# Designing a minibinder against a Chloroflexota oxidoreductase

Our target is a TIGR03618 family F420-dependent PPOX class oxidoreductase from a Chloroflexota bacterium.

Here is its sequence: MQTDLRPEDLADLLEQPLIGVLATRRADDTILLSPVWWEWRDGGFNVWAEAEDNGKVRHIRRDSRVSFVMANQDWPYKGLEIRADATVSTTDFYGVLRRTADRFLGTEEAEAMVASHAEGVVIRIQPGHVRGWSYEDEV

Its site takes in a helix carrying Arg58, His59, Arg61 and Arg62, a loop from Glu50 to Asn54, and the strand residue Arg26 with its loop neighbours Ala27 and Asp28.

We start from this 92-residue minibinder: MDFKKAIDSGKAIVLELANGEVALVSFDKEDNAYWIHFGKGEEVTRAEAFPTAEEAQKFVNEKYKILSAKEIDVSEDPKSNWKALLEKVAEN

Predicted starting complex, target first:
Amino acid sequence: MQTDLRPEDLADLLEQPLIGVLATRRADDTILLSPVWWEWRDGGFNVWAEAEDNGKVRHIRRDSRVSFVMANQDWPYKGLEIRADATVSTTDFYGVLRRTADRFLGTEEAEAMVASHAEGVVIRIQPGHVRGWSYEDEV
Amino acid sequence: MDFKKAIDSGKAIVLELANGEVALVSFDKEDNAYWIHFGKGEEVTRAEAFPTAEEAQKFVNEKYKILSAKEIDVSEDPKSNWKALLEKVAEN
């Protein structure tokens, strides 16, 4: 197993339509795990959320510390974990929504989702601490 | 205004603060906590959470100067109406 890999070493992983898991802190310091769509763009991750999100978004607004992970399901296994301070804004919400929905569902469904969302937010995760791994050297 | 009484009656509370922020006080059943969401303009920018309404009220009273307080009916989506909340505060 290769360790200490960075996002630039895992470009093929980052191009796949993988569900990511975002960890946020509840008010009582327990962890919420949220399966999310994501994109790797401009040296970080974007995750869109609905404006009325009553889970992960409000948790980040109270405590910005997040963990974020994705991994492929097929051999050889690869994965990437990020620990960072996330931010929440409305910047590029429709762009993030369109691009992630296109990757997971396709263009027609992505346009329908854009048309059906009057507003929303983007969770931005710039990598702080990175843990990348790959079993590709064991193929 | 009494946060506990308002929230127990099915309301949320909108506060206009002297620092130019608006705050929304509400109870969340999933977290079992009293949340305060703060914003300026059309965006919520930060939040706080407390295990009791009394602690939430003490926090606001000690850290902020409240210009106005208004009860609103709780909806499934009170935070999606941030612009509408600001307009309601301005109407009074």

All structures and outcomes here are computed, so experiments might tell a different story. We compare each candidate with the parent, meaning the best design so far.

## 1. W35D

We first swap Trp35, on the binder's third strand, for aspartate. The starting design has no reliable pose, so its contacts are unknown. In the presence of W35D, predicted binding appears diminished. The candidate cannot be placed reliably either.

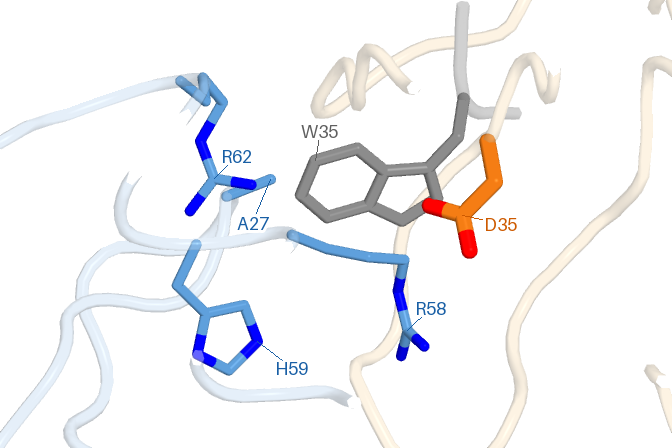
W35D near target Ala27, Arg58, His59 and Arg62, with the old side chain gray, the new one orange and target residues blue. Each close-up shows one of several predicted models, with close polar atoms joined by dashes; a bond that most other predictions lack is treated as absent in the text.

## 2. E30K

Next we reverse the charge of Glu30, a binder loop residue with unknown partners. The E30K change seems to hurt modelled binding. No trustworthy pose emerges to tell us why.

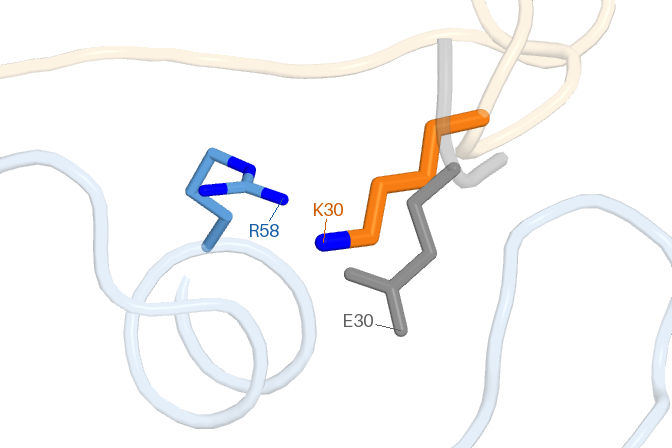
E30K beside target Arg58.

## 3. E43A

Now Glu43, on the binder's fourth strand and likewise unplaced, becomes alanine. For E43A, predicted binding is lower. The docking stays uncertain, leaving the cause open.

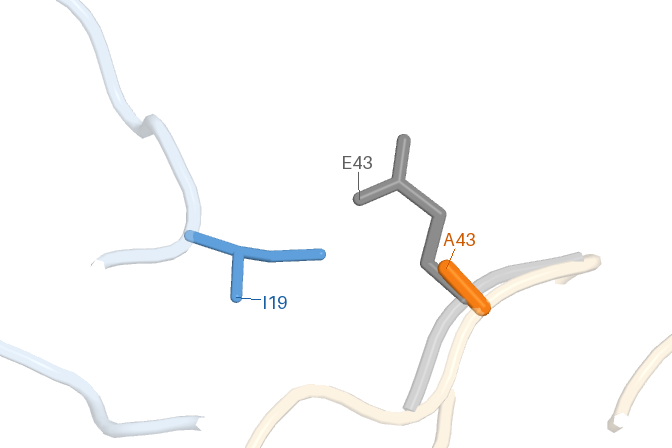
E43A near target Ile19, with the old binder laid onto the new pose.

## 4. W35N

Back at binder Trp35, we try asparagine. With W35N present, computed binding appears diminished, again without a dependable pose. Since aspartate also lost ground, this position may disfavor small polar side chains.

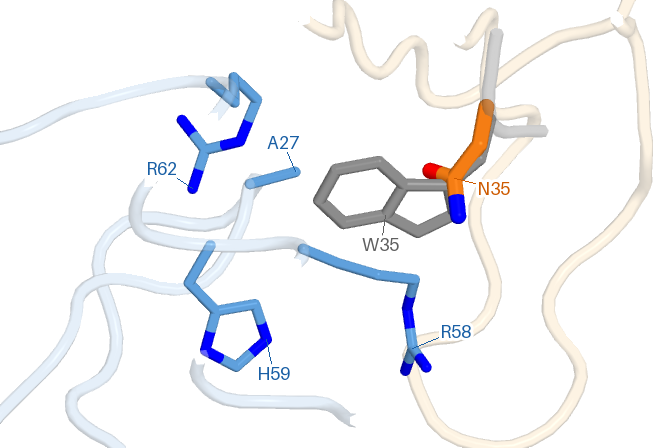
W35N among target Ala27, Arg58, His59 and Arg62.

## 5. A47Y

Here Ala47, on the binder's fourth strand, grows into tyrosine. The A47Y change seems to hurt predicted binding. Bulk could be the trouble, but we have no reliable contacts before or after.

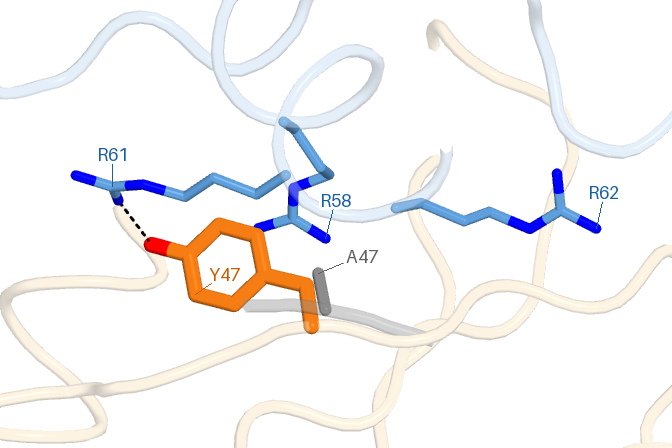
A47Y with target Arg58, Arg61 and Arg62.

## 6. S26E, V44R and R46K

Still on the unplaced starting binder, we swap Ser26 on the second strand, and Val44 and Arg46 on the fourth. For this trio, predicted binding is far higher, and we have a new parent.

Binder Arg44 rests against target Glu52, though close to the like charge of target Arg61. Binder Lys46 only grazes that arginine, and binder Glu26 has no consistent partner. An arginine meeting a glutamate is a tempting explanation, but the swaps arrive together and share the credit.

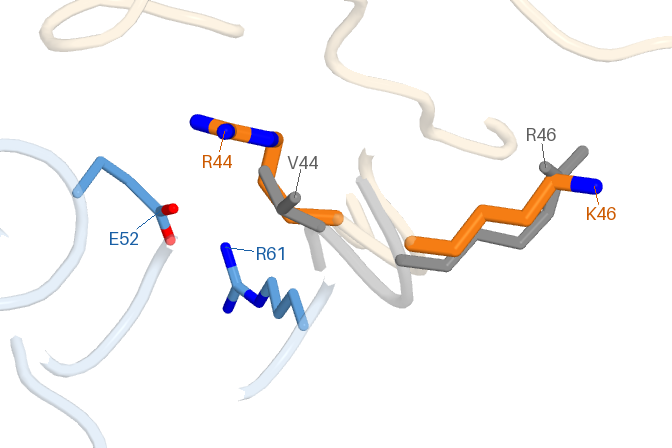
V44R and R46K with target Glu52 and Arg61.

## 7. W35Y

In this parent, binder Trp35 lies against target Ala27, Arg58, His59 and Arg62, and we make it tyrosine. In the presence of W35Y, modelled binding appears enhanced, so we carry it forward.

The tyrosine keeps those partners except His59. Meanwhile, binder Asp31 gains contact with target Arg26 and a hydrogen bond to the backbone of target Ala27. Perhaps the smaller ring lets the binder's loop settle, while preserving an aromatic face that aspartate and asparagine lack.

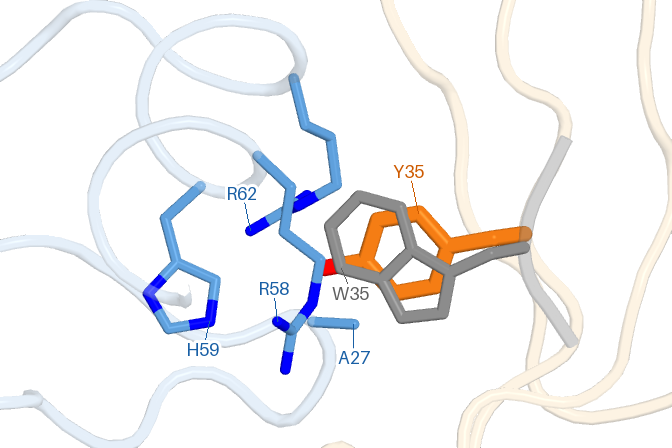
W35Y among target Ala27, Arg58, His59 and Arg62.

## 8. R44Y

Binder Arg44 now forms a salt bridge with target Glu52 and leans on target Arg61. We substitute tyrosine. The R44Y change seems to hurt predicted binding badly. The ring still meets Arg61, but the salt bridge is gone, suggesting that the positive charge matters.

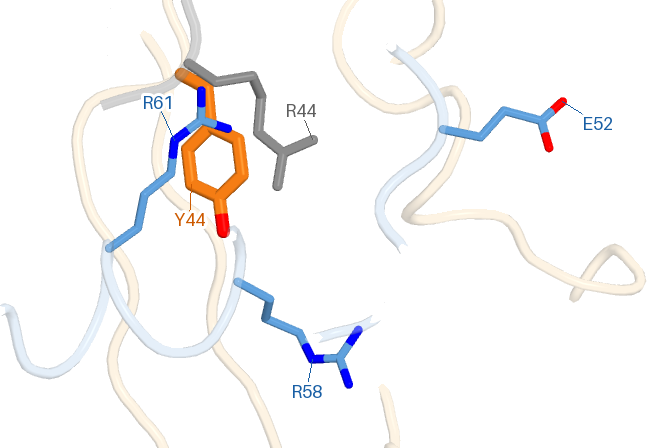
R44Y with target Glu52, Arg58 and Arg61.

## 9. R44A, K46L and K79I

We replace that same bridging arginine along with binder Lys46 and Lys79, which brush target Arg61 and Asp53 respectively. For these swaps, computed binding is far lower. Binder Ala44 makes a backbone hydrogen bond to target Arg61, which the other new residues scarcely reach. Losing the salt bridge plausibly contributes again.

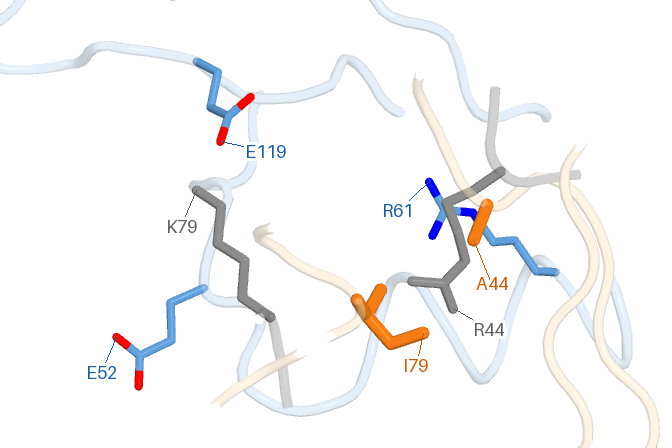
R44A and K79I with target Glu52, Arg61 and Glu119.

## 10. D77I

Binder Asp77, a loop residue with no lasting target contact, becomes isoleucine. With D77I present, predicted binding appears diminished. Isoleucine finds no steady partner either, so the contacts don't explain this one.

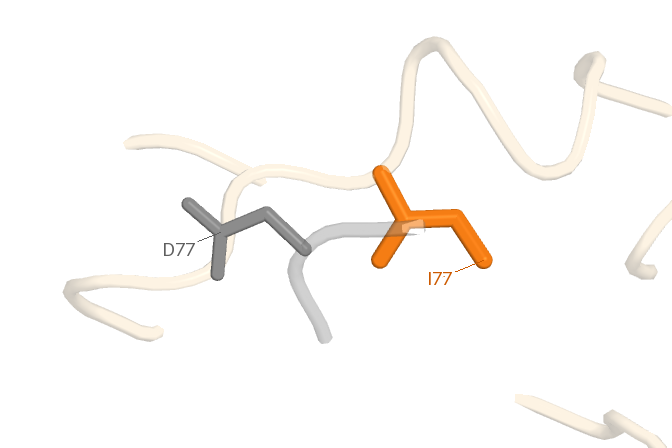
D77I, with the old binder laid onto the new pose and no target residue close enough to draw.

## 11. Y35A, K46E and K79S

Here we trim binder Tyr35, which sits against target Ala27, Arg58 and Arg62, and swap the lysines that skim target Arg61 and Asp53. The combined change seems to hurt modelled binding severely. No reliable pose remains. Losing the aromatic ring is a likely factor, though we cannot separate it from the charge changes.

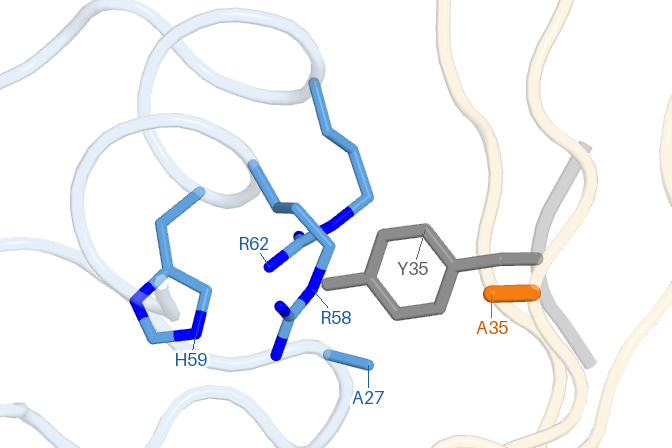
Y35A among target Ala27, Arg58, His59 and Arg62.

## 12. D31N, A47L and A49L

Binder Asp31 touches target Arg26, hydrogen-bonds to target His59 and the Ala27 backbone, and pairs with target Arg58. Binder Ala47 nestles against target Arg61 and Arg62, bonding backbone to backbone with the former, while binder Ala49 grazes target Ala27 and Arg62.

For swaps at all three, predicted binding is far lower. The pose becomes uncertain, perhaps through lost charge, added bulk or both.

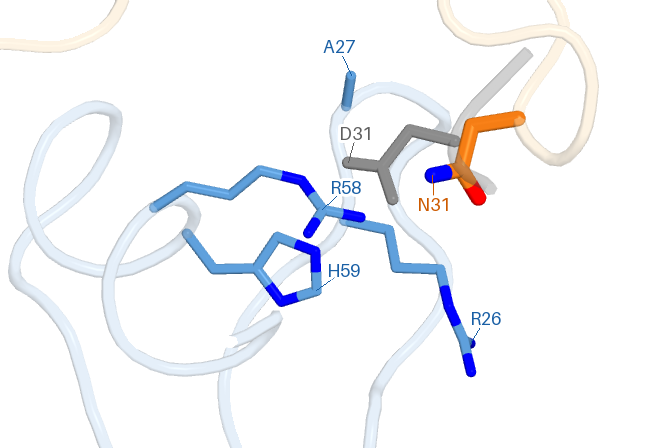
D31N laid onto the parent's pose, with target Arg26, Ala27, Arg58 and His59.

## 13. A47G, E48Y and P78D

We again swap binder Ala47, beside the target helix, now with binder Glu48, which brushes target Arg62, and binder Pro78, which rests on target Asp53. In their presence, the swaps leave computed binding greatly diminished. The binder has no dependable placement. Glycine may loosen the strand, and the new aspartate may repel target Asp53.

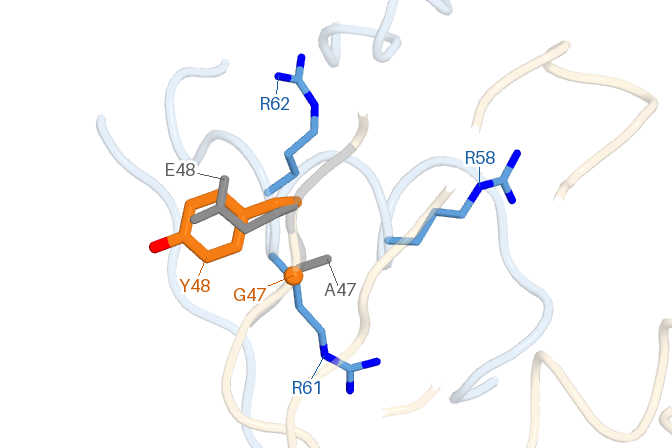
A47G and E48Y laid onto the parent's pose, with target Arg58, Arg61 and Arg62.

## 14. E30L, A47D and K79L

This time the backbone-bonded Ala47 of the binder becomes aspartate, while its Glu30 and Lys79, lightly touching target Arg58 and Asp53, become leucines. This change seems to hurt predicted binding greatly.

Binder Asp47 keeps the backbone bond but trades target Arg62 for Arg58, which loses its salt bridge to binder Asp31. Binder Leu30 meets target Gly55, and binder Leu79 makes only glancing contacts. The new acid may disturb the pairing around Arg58, though no swap is isolated.

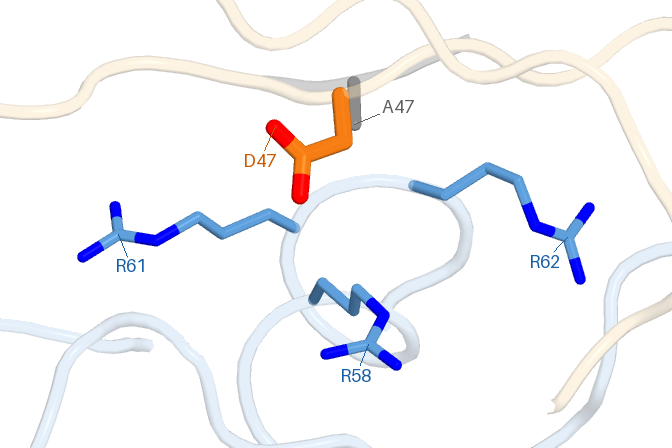
A47D with target Arg58, Arg61 and Arg62.

## 15. H37D

His37, on the binder's third strand, lies against target Arg58, and we make it aspartate. For H37D, predicted binding is far higher, and this candidate becomes the parent.

Binder Asp37 forms a salt bridge with that arginine. So does binder Glu26, while binder Asp31 gives its own up. The likely lesson is that Arg58 favors carboxylates presented from the binder's sheet.

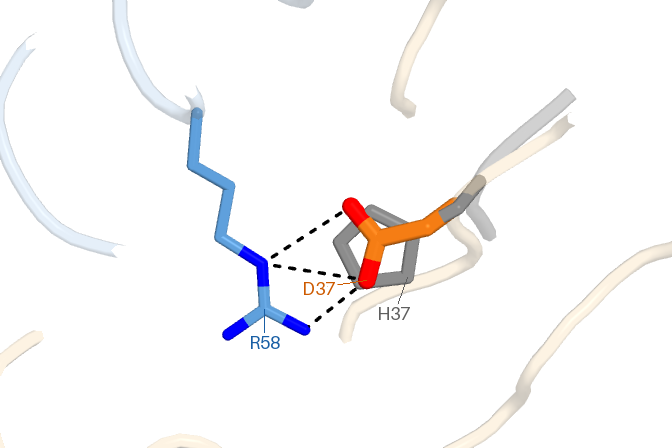
H37D beside target Arg58.

## 16. R44A, T45D and A47Q

Along the binder's fourth strand, we swap Arg44, which pairs with target Glu52 and now hydrogen-bonds to target Asn54; Thr45, which skims target Arg61; and Ala47, bonded to that arginine's backbone. With these swaps present, modelled binding appears sharply diminished. No convincing pose survives, plausibly because the strand's charge pairing and close fit are disturbed together.

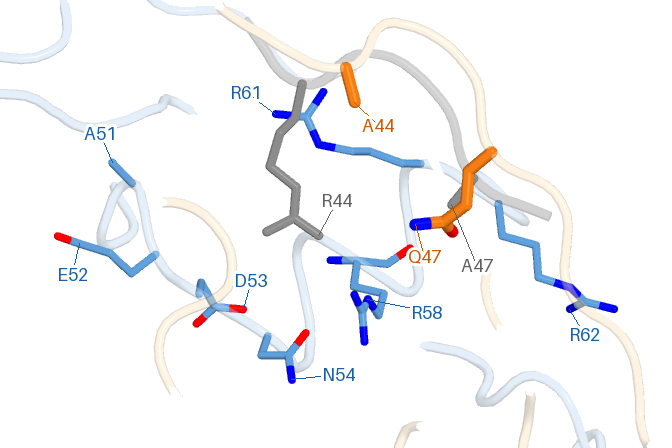
A47Q and R44A with target Ala51 through Asn54, Arg58, Arg61 and Arg62.

## 17. D31T

Binder Asp31 still touches target Arg26 and hydrogen-bonds to target Ala27 and His59. We substitute threonine. The D31T change seems to hurt predicted binding badly.

Threonine contacts target Arg26 and Asp28 but makes neither hydrogen bond. The binder's own Asp28 loses a salt bridge to target Arg58, and its Tyr35 leaves target Arg62. We can infer that Asp31 helps hold its neighbours in position.

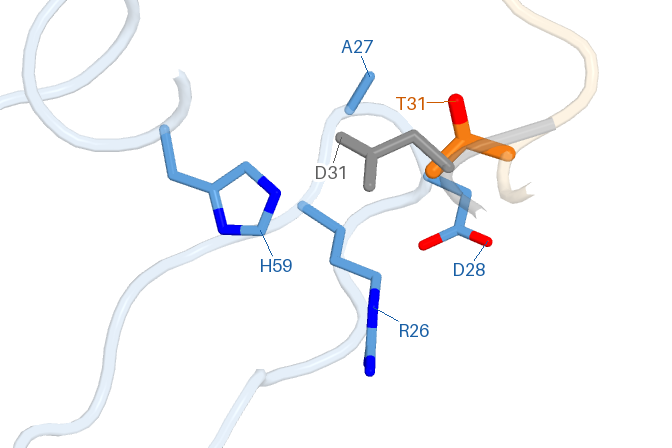
D31T with target Arg26, Ala27, Asp28 and His59.

## What this target wants

The best design is candidate 15, which carries S26E, W35Y, H37D, V44R and R46K. It is predicted to bind far better than the start, with a confidently modelled interface.

Here is its sequence: MDFKKAIDSGKAIVLELANGEVALVEFDKEDNAYYIDFGKGEERTKAEAFPTAEEAQKFVNEKYKILSAKEIDVSEDPKSNWKALLEKVAEN

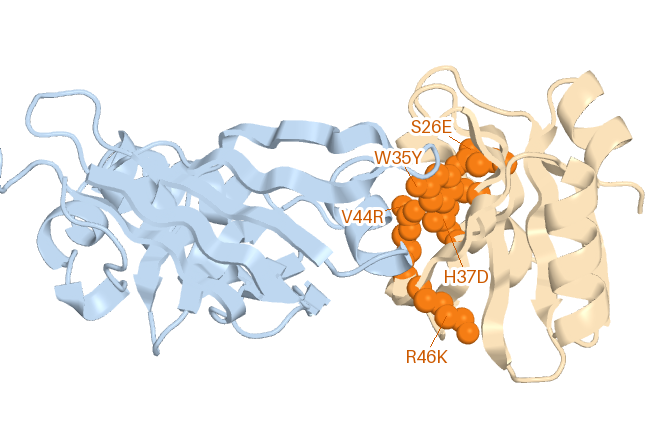
The final complex, with the target pale blue, the binder pale orange and side chains that differ from the start as orange spheres.

So what do the predictions favor? They favor acidic side chains at binder positions 26, 28 and 37, gathered around target Arg58, and an aspartate at 31 to hydrogen-bond with target Ala27 and His59. They prefer an aromatic ring at binder position 35, with tyrosine ahead of tryptophan. Facing the target's acidic loop, they favor binder Arg44 paired with target Glu52. Binder Lys79 bridges to target Glu50 and binder Trp82 rests on target Glu52, though neither is tested alone.

Alanine appears to suit binder position 47, where the backbone meets target Arg61. Every candidate replacing it fares worse, although most carry other swaps too. Beyond that, the predictions advise against small side chains at binder position 35, against removing the positive charge at 44, and against giving up the aspartate at 31.